# Reshaping a nanobody against a response regulator receiver protein

The target is a response regulator receiver protein from Verrucomicrobiota: MSAVLAQIYIIDDEASVCTAYARLIRSAKMHPQMFASVEDFLRSEFTDENACVISDIQMPGISGIELPALLLKAGHKLPVIFVTAHDTPEARELAQTAGGAAYFRKPVDSQALLDAIEWSLRGQRHS

The starting nanobody, numbered sequentially along its chain: QVQLQESGGGLVQAGGSLRLSCAASGNLSSFFLMGWYRQAPGKEREFVAAINSPGRSNYADSVKGRFTISRDNAKNTVYLQMNSLKPEDTAVYYCASIDNGYWGQGTQVTVSS

Computed backbone of the complex, before any changes:
Amino acid sequence: MSAVLAQIYIIDDEASVCTAYARLIRSAKMHPQMFASVEDFLRSEFTDENACVISDIQMPGISGIELPALLLKAGHKLPVIFVTAHDTPEARELAQTAGGAAYFRKPVDSQALLDAIEWSLRGQRHS
Amino acid sequence: QVQLQESGGGLVQAGGSLRLSCAASGNLSSFFLMGWYRQAPGKEREFVAAINSPGRSNYADSVKGRFTISRDNAKNTVYLQMNSLKPEDTAVYYCASIDNGYWGQGTQVTVSS
């Protein structure tokens, strides 16, 4: 029986940001997958098991803040960690109301991001 | 500058209870994911529990069912209620703002048999 690596879905329209997060996630022995938009992610084959999403908030098209509700409507229970270059009290309130797992201002501290991912995955293992 | 200040530690008999508090001060711009870690003498620091601002909490297996984390967003304060304490819970307990990487100074919890 093979071990299944945690699946970490990265959504950001800036390719260099996706690449940086992917390198960090691989170094922590998890499997990253990168998407340029919420739409592209939602069209993909993704799992609810041992998985979480890291999403930029401000992107062309669907905002990352809408992602938890869209996932719920589609019958998915994936934790979503928000990241943003534009940190305001309003953005934090939106993230809280959307039910985000965590919220980061860019640039994101590597260890803090890894800790938030691990915390998010713990919630899945219980349910 | 953000400062995290723990309180509520002390000496307690096995089976007893303690409640830890962690108050954030300074310009804490993020308290989205806050929690507790602990470190026993000669051991590595380990995760205990964390709670995010929507109110979802997760726990280490060793404390599940005995410890409860909660938060008061208006006061930027996180609480750890520790029930059914065991000698193996003896450690320095550190509050952390996980999403910002800030740590408190720690508070000693000692559980005697």

Every structure here is computed, and every effect on binding is predicted from those structures rather than measured.

## CDR1 and CDR3

Per the model, swapping the binder's Ser30 to Phe, Phe32 to Arg and Leu33 to Ile sends binding sharply downward. In the starting design, our incumbent, CDR1's Phe32 lies against target Ala95, Gln96 and Gly100 through Tyr103, while Leu33 meets target Ala116 and Trp119. The variant has no reliable placement. A charge may suit Phe32's largely nonpolar patch poorly, though this step cannot separate the swaps.

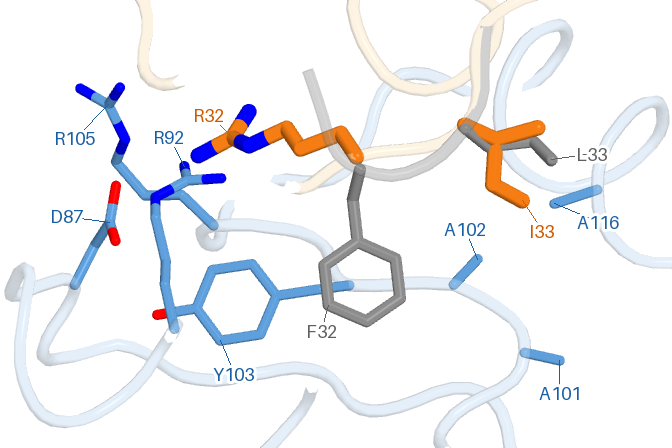
Phe32 to Arg and Leu33 to Ile, overlaid on the earlier pose near target Ala102, Tyr103 and Ala116, with old side chains gray, new ones orange and target residues blue. These views use one predicted model apiece and draw its polar contacts as dashes; some don't hold up in repeat predictions, and the text doesn't count them.

Predicted affinity increases following Asp99 to Ser in CDR3. The aspartate rested against target Phe104, whereas the serine hydrogen-bonds to the backbone of target Tyr103. Binder Ser29 and Ser53 also gain hydrogen bonds, to target Asp87 and Gln96 respectively, so the benefit may be spread across the loops. Ser99 joins the incumbent.

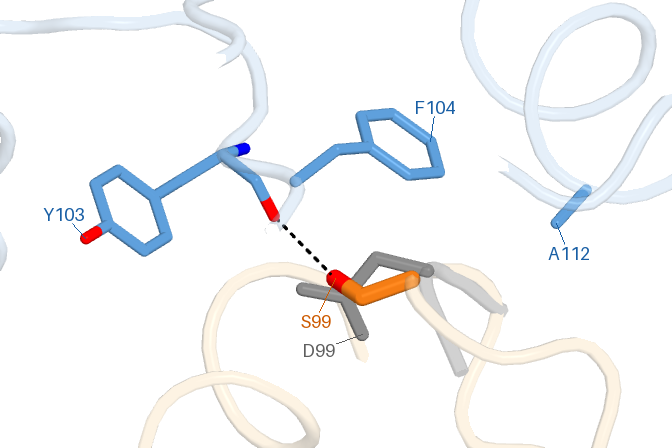
Asp99 to Ser beside target Tyr103 and Phe104.

Pro54 to Ile with Ser99 to Val leaves a weaker predicted binder. The nanobody docks differently: its residue 54 in CDR2 moves from target Gln96 and Gly99 to Ser44 and Glu45, and Val99 only brushes target Leu42, Ile62 and Leu70. Valine's side chain cannot hydrogen-bond, which may help explain the move.

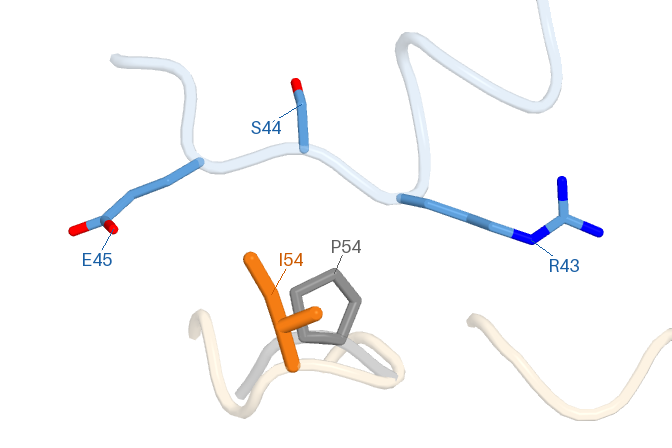
Pro54 to Ile near target Ser44 and Glu45, with the old binder overlaid on the new pose.

Versus the incumbent, the variant with Phe32 to Leu, Ile98 to Leu and Asn100 to Arg is predicted to be much the weaker binder. No dependable complex emerges. CDR3's Ile98 had leaned on target Asp115, and Asn100 had grazed target Ala112. Leucine keeps position 32 hydrophobic but lacks the broad ring, one possible cost.

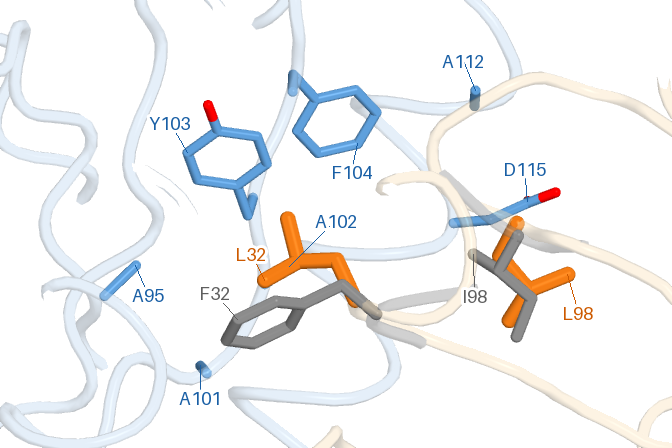
Phe32 to Leu and Ile98 to Leu, overlaid on the earlier pose near target Tyr103, Phe104 and Asp115.

When Asn27 to Lys, Tyr59 to Glu and Ile98 to Trp enter the incumbent, modelled binding declines steeply. The pose becomes uncertain. Binder Asn27 and Tyr59 had only marginal contacts, so crowding by tryptophan beside target Asp115 is plausible, although the new charges could matter too.

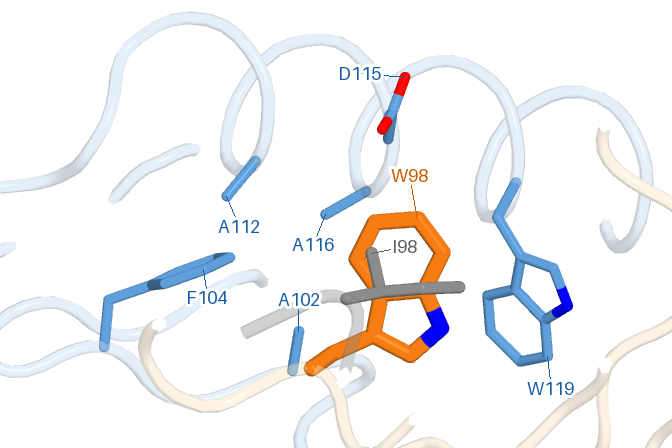
Ile98 to Trp near target Phe104, Asp115 and Trp119.

Computed binding moves upward after Ser30 to Ile and Ser99 to Asp. Binder Ser30 had no consistent contact, but Ile30 nestles against target Arg92, Glu93 and Gln96, and its backbone hydrogen-bonds to Arg92. Their long side chains offer carbon surface that plausibly suits isoleucine.

The restored Asp99 keeps the bond to target Tyr103's backbone, so that bond is not unique to serine, and it rests against Tyr103 and Phe104. Binder Asn100 gains a hydrogen bond to target Arg92, while Ser29 trades its bond with target Asp87 for contact with Pro89. Both swaps carry forward, with the credit undivided.

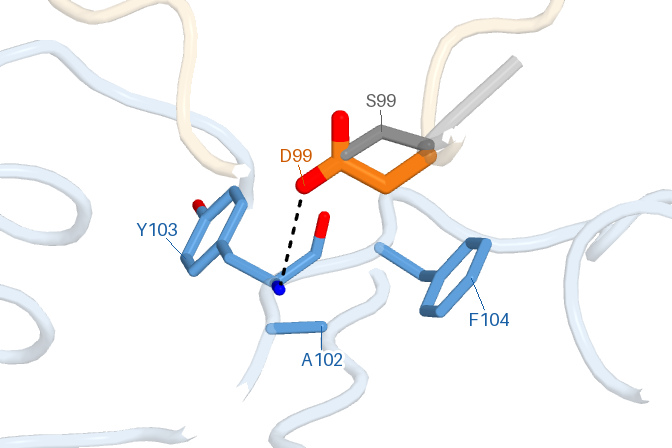
Ser99 to Asp beside target Tyr103 and Phe104.

## CDR2 and its neighbors

Predicted affinity decreases greatly following Ser29 to Asp, Arg56 to Phe and Ser57 to Gln. Binder residue 29 loosens from target Pro89, while Phe56 still lies against target Trp119 and residue 57 still skims it. Binder Ile30 loses target Gln96, and hydrogen bonds vanish from binder Tyr37 to target Asp115 and binder Asn100 to target Arg92. The whole interface seems to suffer.

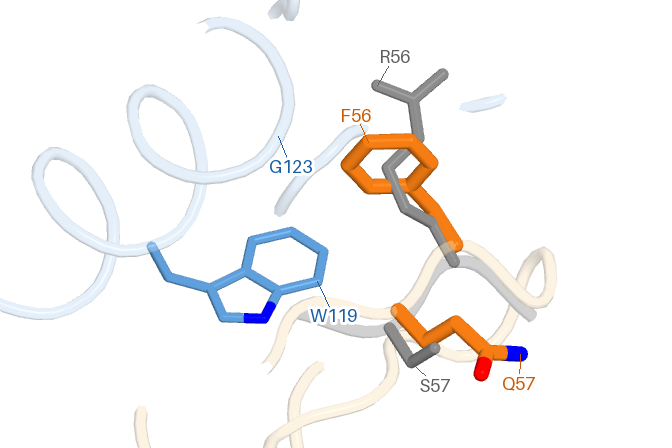
Arg56 to Phe and Ser57 to Gln near target Trp119 and Gly123.

Asn52 to Trp with Asp99 to Asn leaves a far weaker predicted binder, with no trustworthy pose. Binder Asn52 had hydrogen-bonded to the backbone of target Gly100 and Ala101 while touching Trp119. A bulky indole probably cannot do that job, though the swap at 99 may also disturb the bond to target Tyr103.

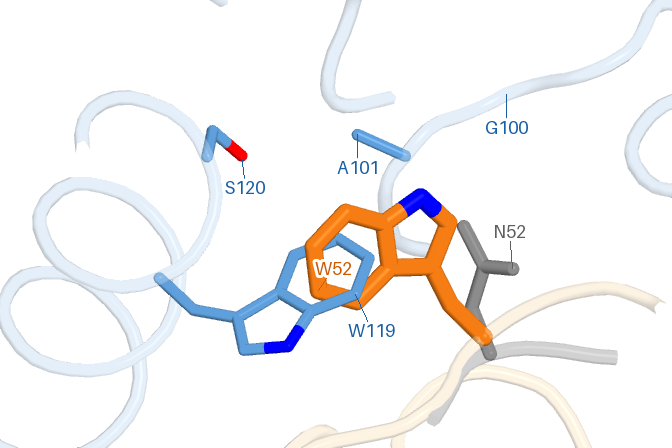
Asn52 to Trp, overlaid on the earlier pose near target Gly100, Ala101 and Trp119.

Versus the incumbent, the Ser53 to Val variant is expected to bind far more weakly. Binder Ser53 both touched and hydrogen-bonded to target Gln96, and with valine the model cannot settle on a complex. This lone swap suggests that the hydroxyl, the small size or both matter here.

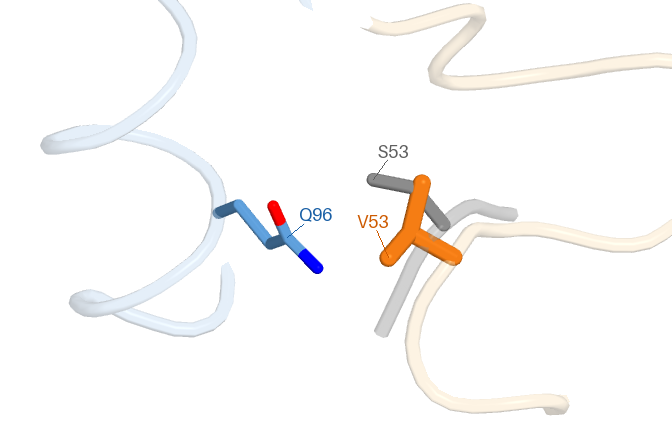
Ser53 to Val beside target Gln96.

When Ser57 to Pro is introduced, predicted binding falls steeply. The binder's serine only grazed target Trp119, and the proline makes no lasting contact. Binder Asp99 also stops resting against target Tyr103. These modest losses hardly explain the drop; proline may distort CDR2's backbone.

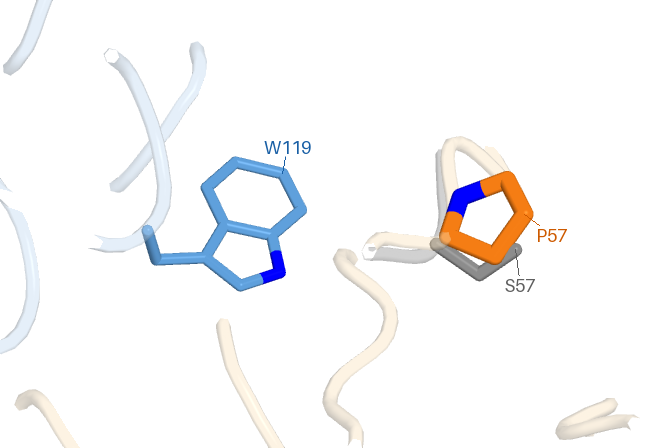
Ser57 to Pro near target Trp119.

Per the model, binding moves far downward after Phe32 to Val, Arg56 to Gln and Ser57 to His. The variant finds no convincing pose. It gives up both the binder's ring at 32 and the long arginine that lay against target Trp119, and either loss could contribute.

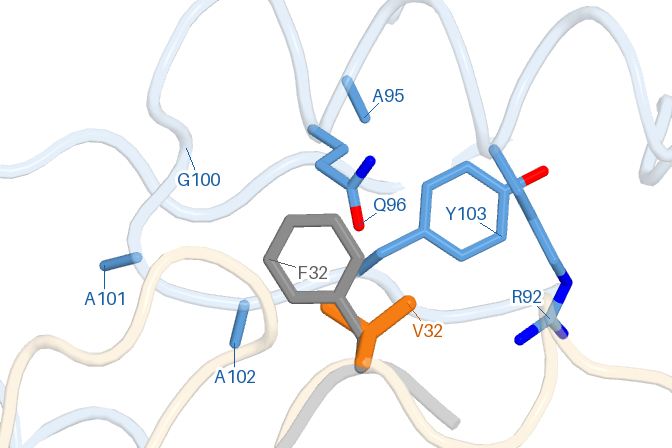
Phe32 to Val, overlaid on the earlier pose near target Ala95, Gln96 and Tyr103.

Expected affinity decreases sharply following Pro54 to Leu. Binder Pro54 sat against target Gln96 and Gly99, but the leucine variant cannot be placed with confidence. Together with the earlier isoleucine variant, this suggests that larger hydrophobic side chains fit poorly here.

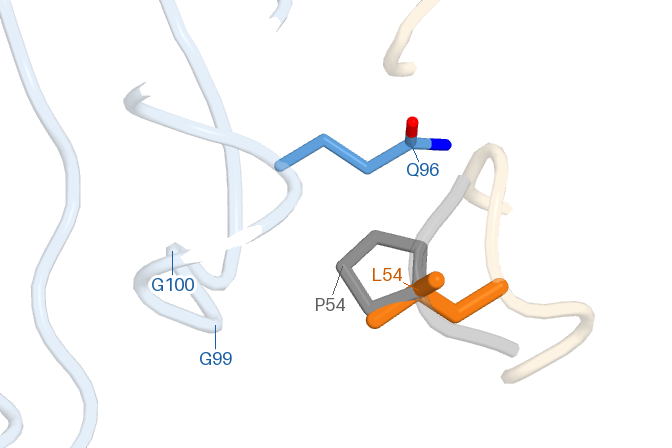
Pro54 to Leu near target Gln96, Gly99 and Gly100.

## Around target Arg92 and Trp119

Ser29 to Gly with Tyr59 to Arg leaves a weaker binder in the prediction. Binder Gly29 loses target Pro89, and residue 59 still just brushes target Arg122. Target Arg92 gains a salt bridge with binder Asp99 and a hydrogen bond with Leu28's backbone. That apparently fails to offset the losses, which include binder Tyr37's bond to target Asp115 and Asp99's close fit against target Tyr103.

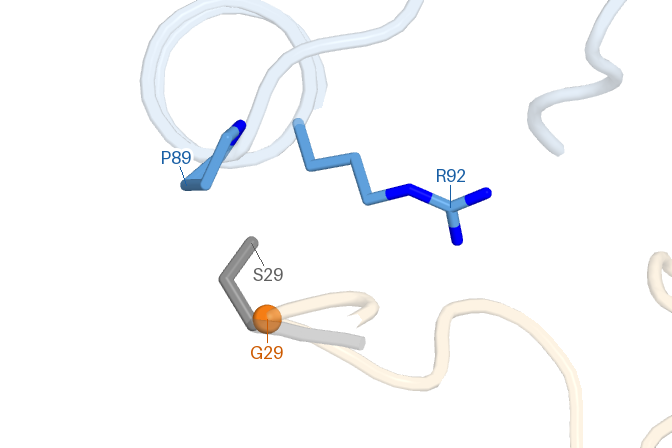
Ser29 to Gly near target Pro89 and Arg92.

Versus the incumbent, the variant with Ser29 to Thr, Phe32 to Val and Leu33 to Gln is predicted to be much weaker. Its placement is unresolved. The binder's ring at 32 is gone again, and a polar amide replaces the leucine that met target Ala102, Ala116 and Trp119, probably a poor match for that greasy surface.

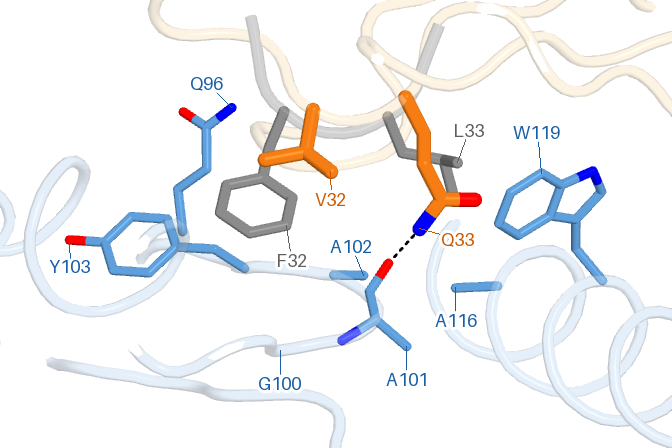
Phe32 to Val and Leu33 to Gln near target Ala102, Tyr103, Ala116 and Trp119.

When Leu28 to Ile, Pro54 to Asn and Asn58 to Ala enter the incumbent, modelled binding improves. Binder residue 28 still grazes target Arg92, and Asn54 sits only lightly by target Gln96, Gly99 and Gly100. Ala58 stays against target Trp119 and Arg122 but gives up the asparagine's hydrogen bonds to the backbone of Trp119 and Gly123.

Binder Phe32 shifts from target Gly100 and Ala101 toward Arg92, and Phe47 leaves target Trp119. The contacts do not explain the gain, but they imply that Pro54 and the Asn58 bonds are dispensable. All three swaps carry forward.

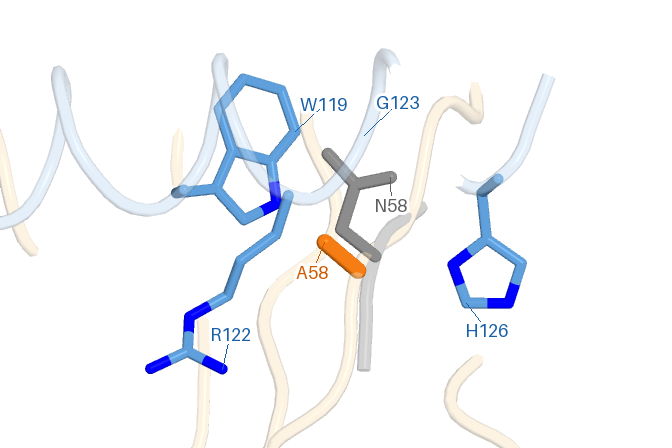
Asn58 to Ala near target Trp119, Arg122 and Gly123.

Computed binding moves sharply downward after Ile98 to Thr, Asp99 to Leu and Asn100 to Glu. No credible pose remains. Binder Ile98 was only lightly engaged, but Asp99 and Asn100 hydrogen-bonded to target Tyr103's backbone and Arg92, respectively. Leucine, like valine earlier, offers no polar group at 99, which may contribute.

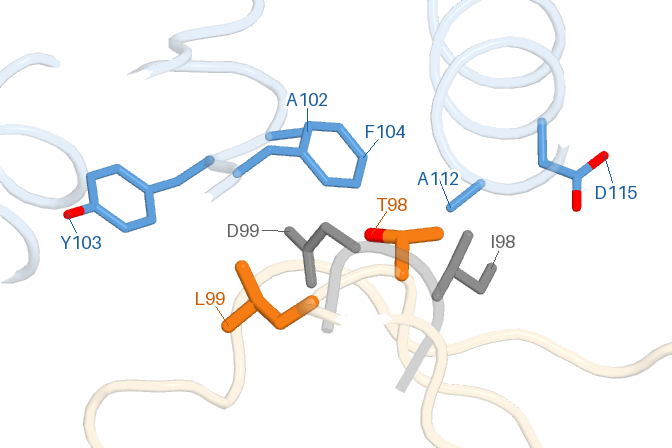
Asp99 to Leu and Ile98 to Thr near target Tyr103, Phe104 and Asp115.

## What the target wants

The best design differs from the start by Leu28 to Ile, Ser30 to Ile, Pro54 to Asn and Asn58 to Ala. It has a confidently modelled interface and is predicted to bind far better: QVQLQESGGGLVQAGGSLRLSCAASGNISIFFLMGWYRQAPGKEREFVAAINSNGRSAYADSVKGRFTISRDNAKNTVYLQMNSLKPEDTAVYYCASIDNGYWGQGTQVTVSS

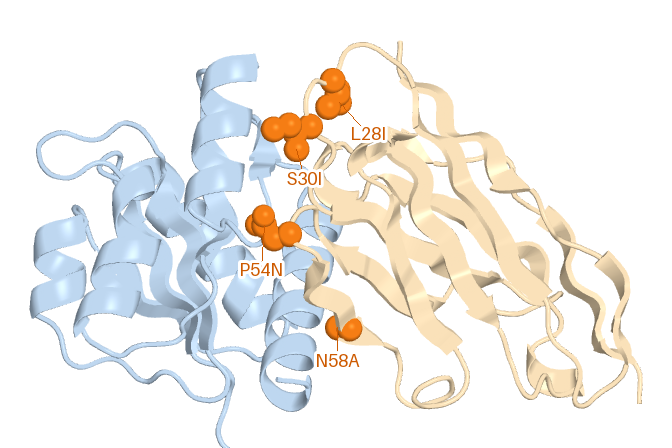
The whole final complex, target pale blue and binder pale orange, with side chains that differ from the start as orange spheres.

The predictions favor a hydrophobic CDR1: Ile30 against target Arg92, Glu93 and Gln96, Phe32 across target Ala95, Ala102 and Tyr103, and Leu33 against target Ala116 and Trp119. Binder Ala50, Asn52, Arg56 and Ala58 also gather around that tryptophan.

They favor compact polar side chains at the binder's hydrogen-bonding positions: Asn52 for target Ala101's backbone, Ser53 for Gln96, Asp or Ser at 99 for Tyr103's backbone, and Asn100 for Arg92. The framework's Tyr37 adds a bond to target Asp115, and binder Ser29 stays against target Pro89.

The clearest things to avoid, each predicted to be costly alone, are Val53, Leu54 and Pro57 in the binder. The predictions also disfavor replacing Phe32, enlarging Asn52 or making residue 99 hydrophobic, although those swaps only ever came alongside others.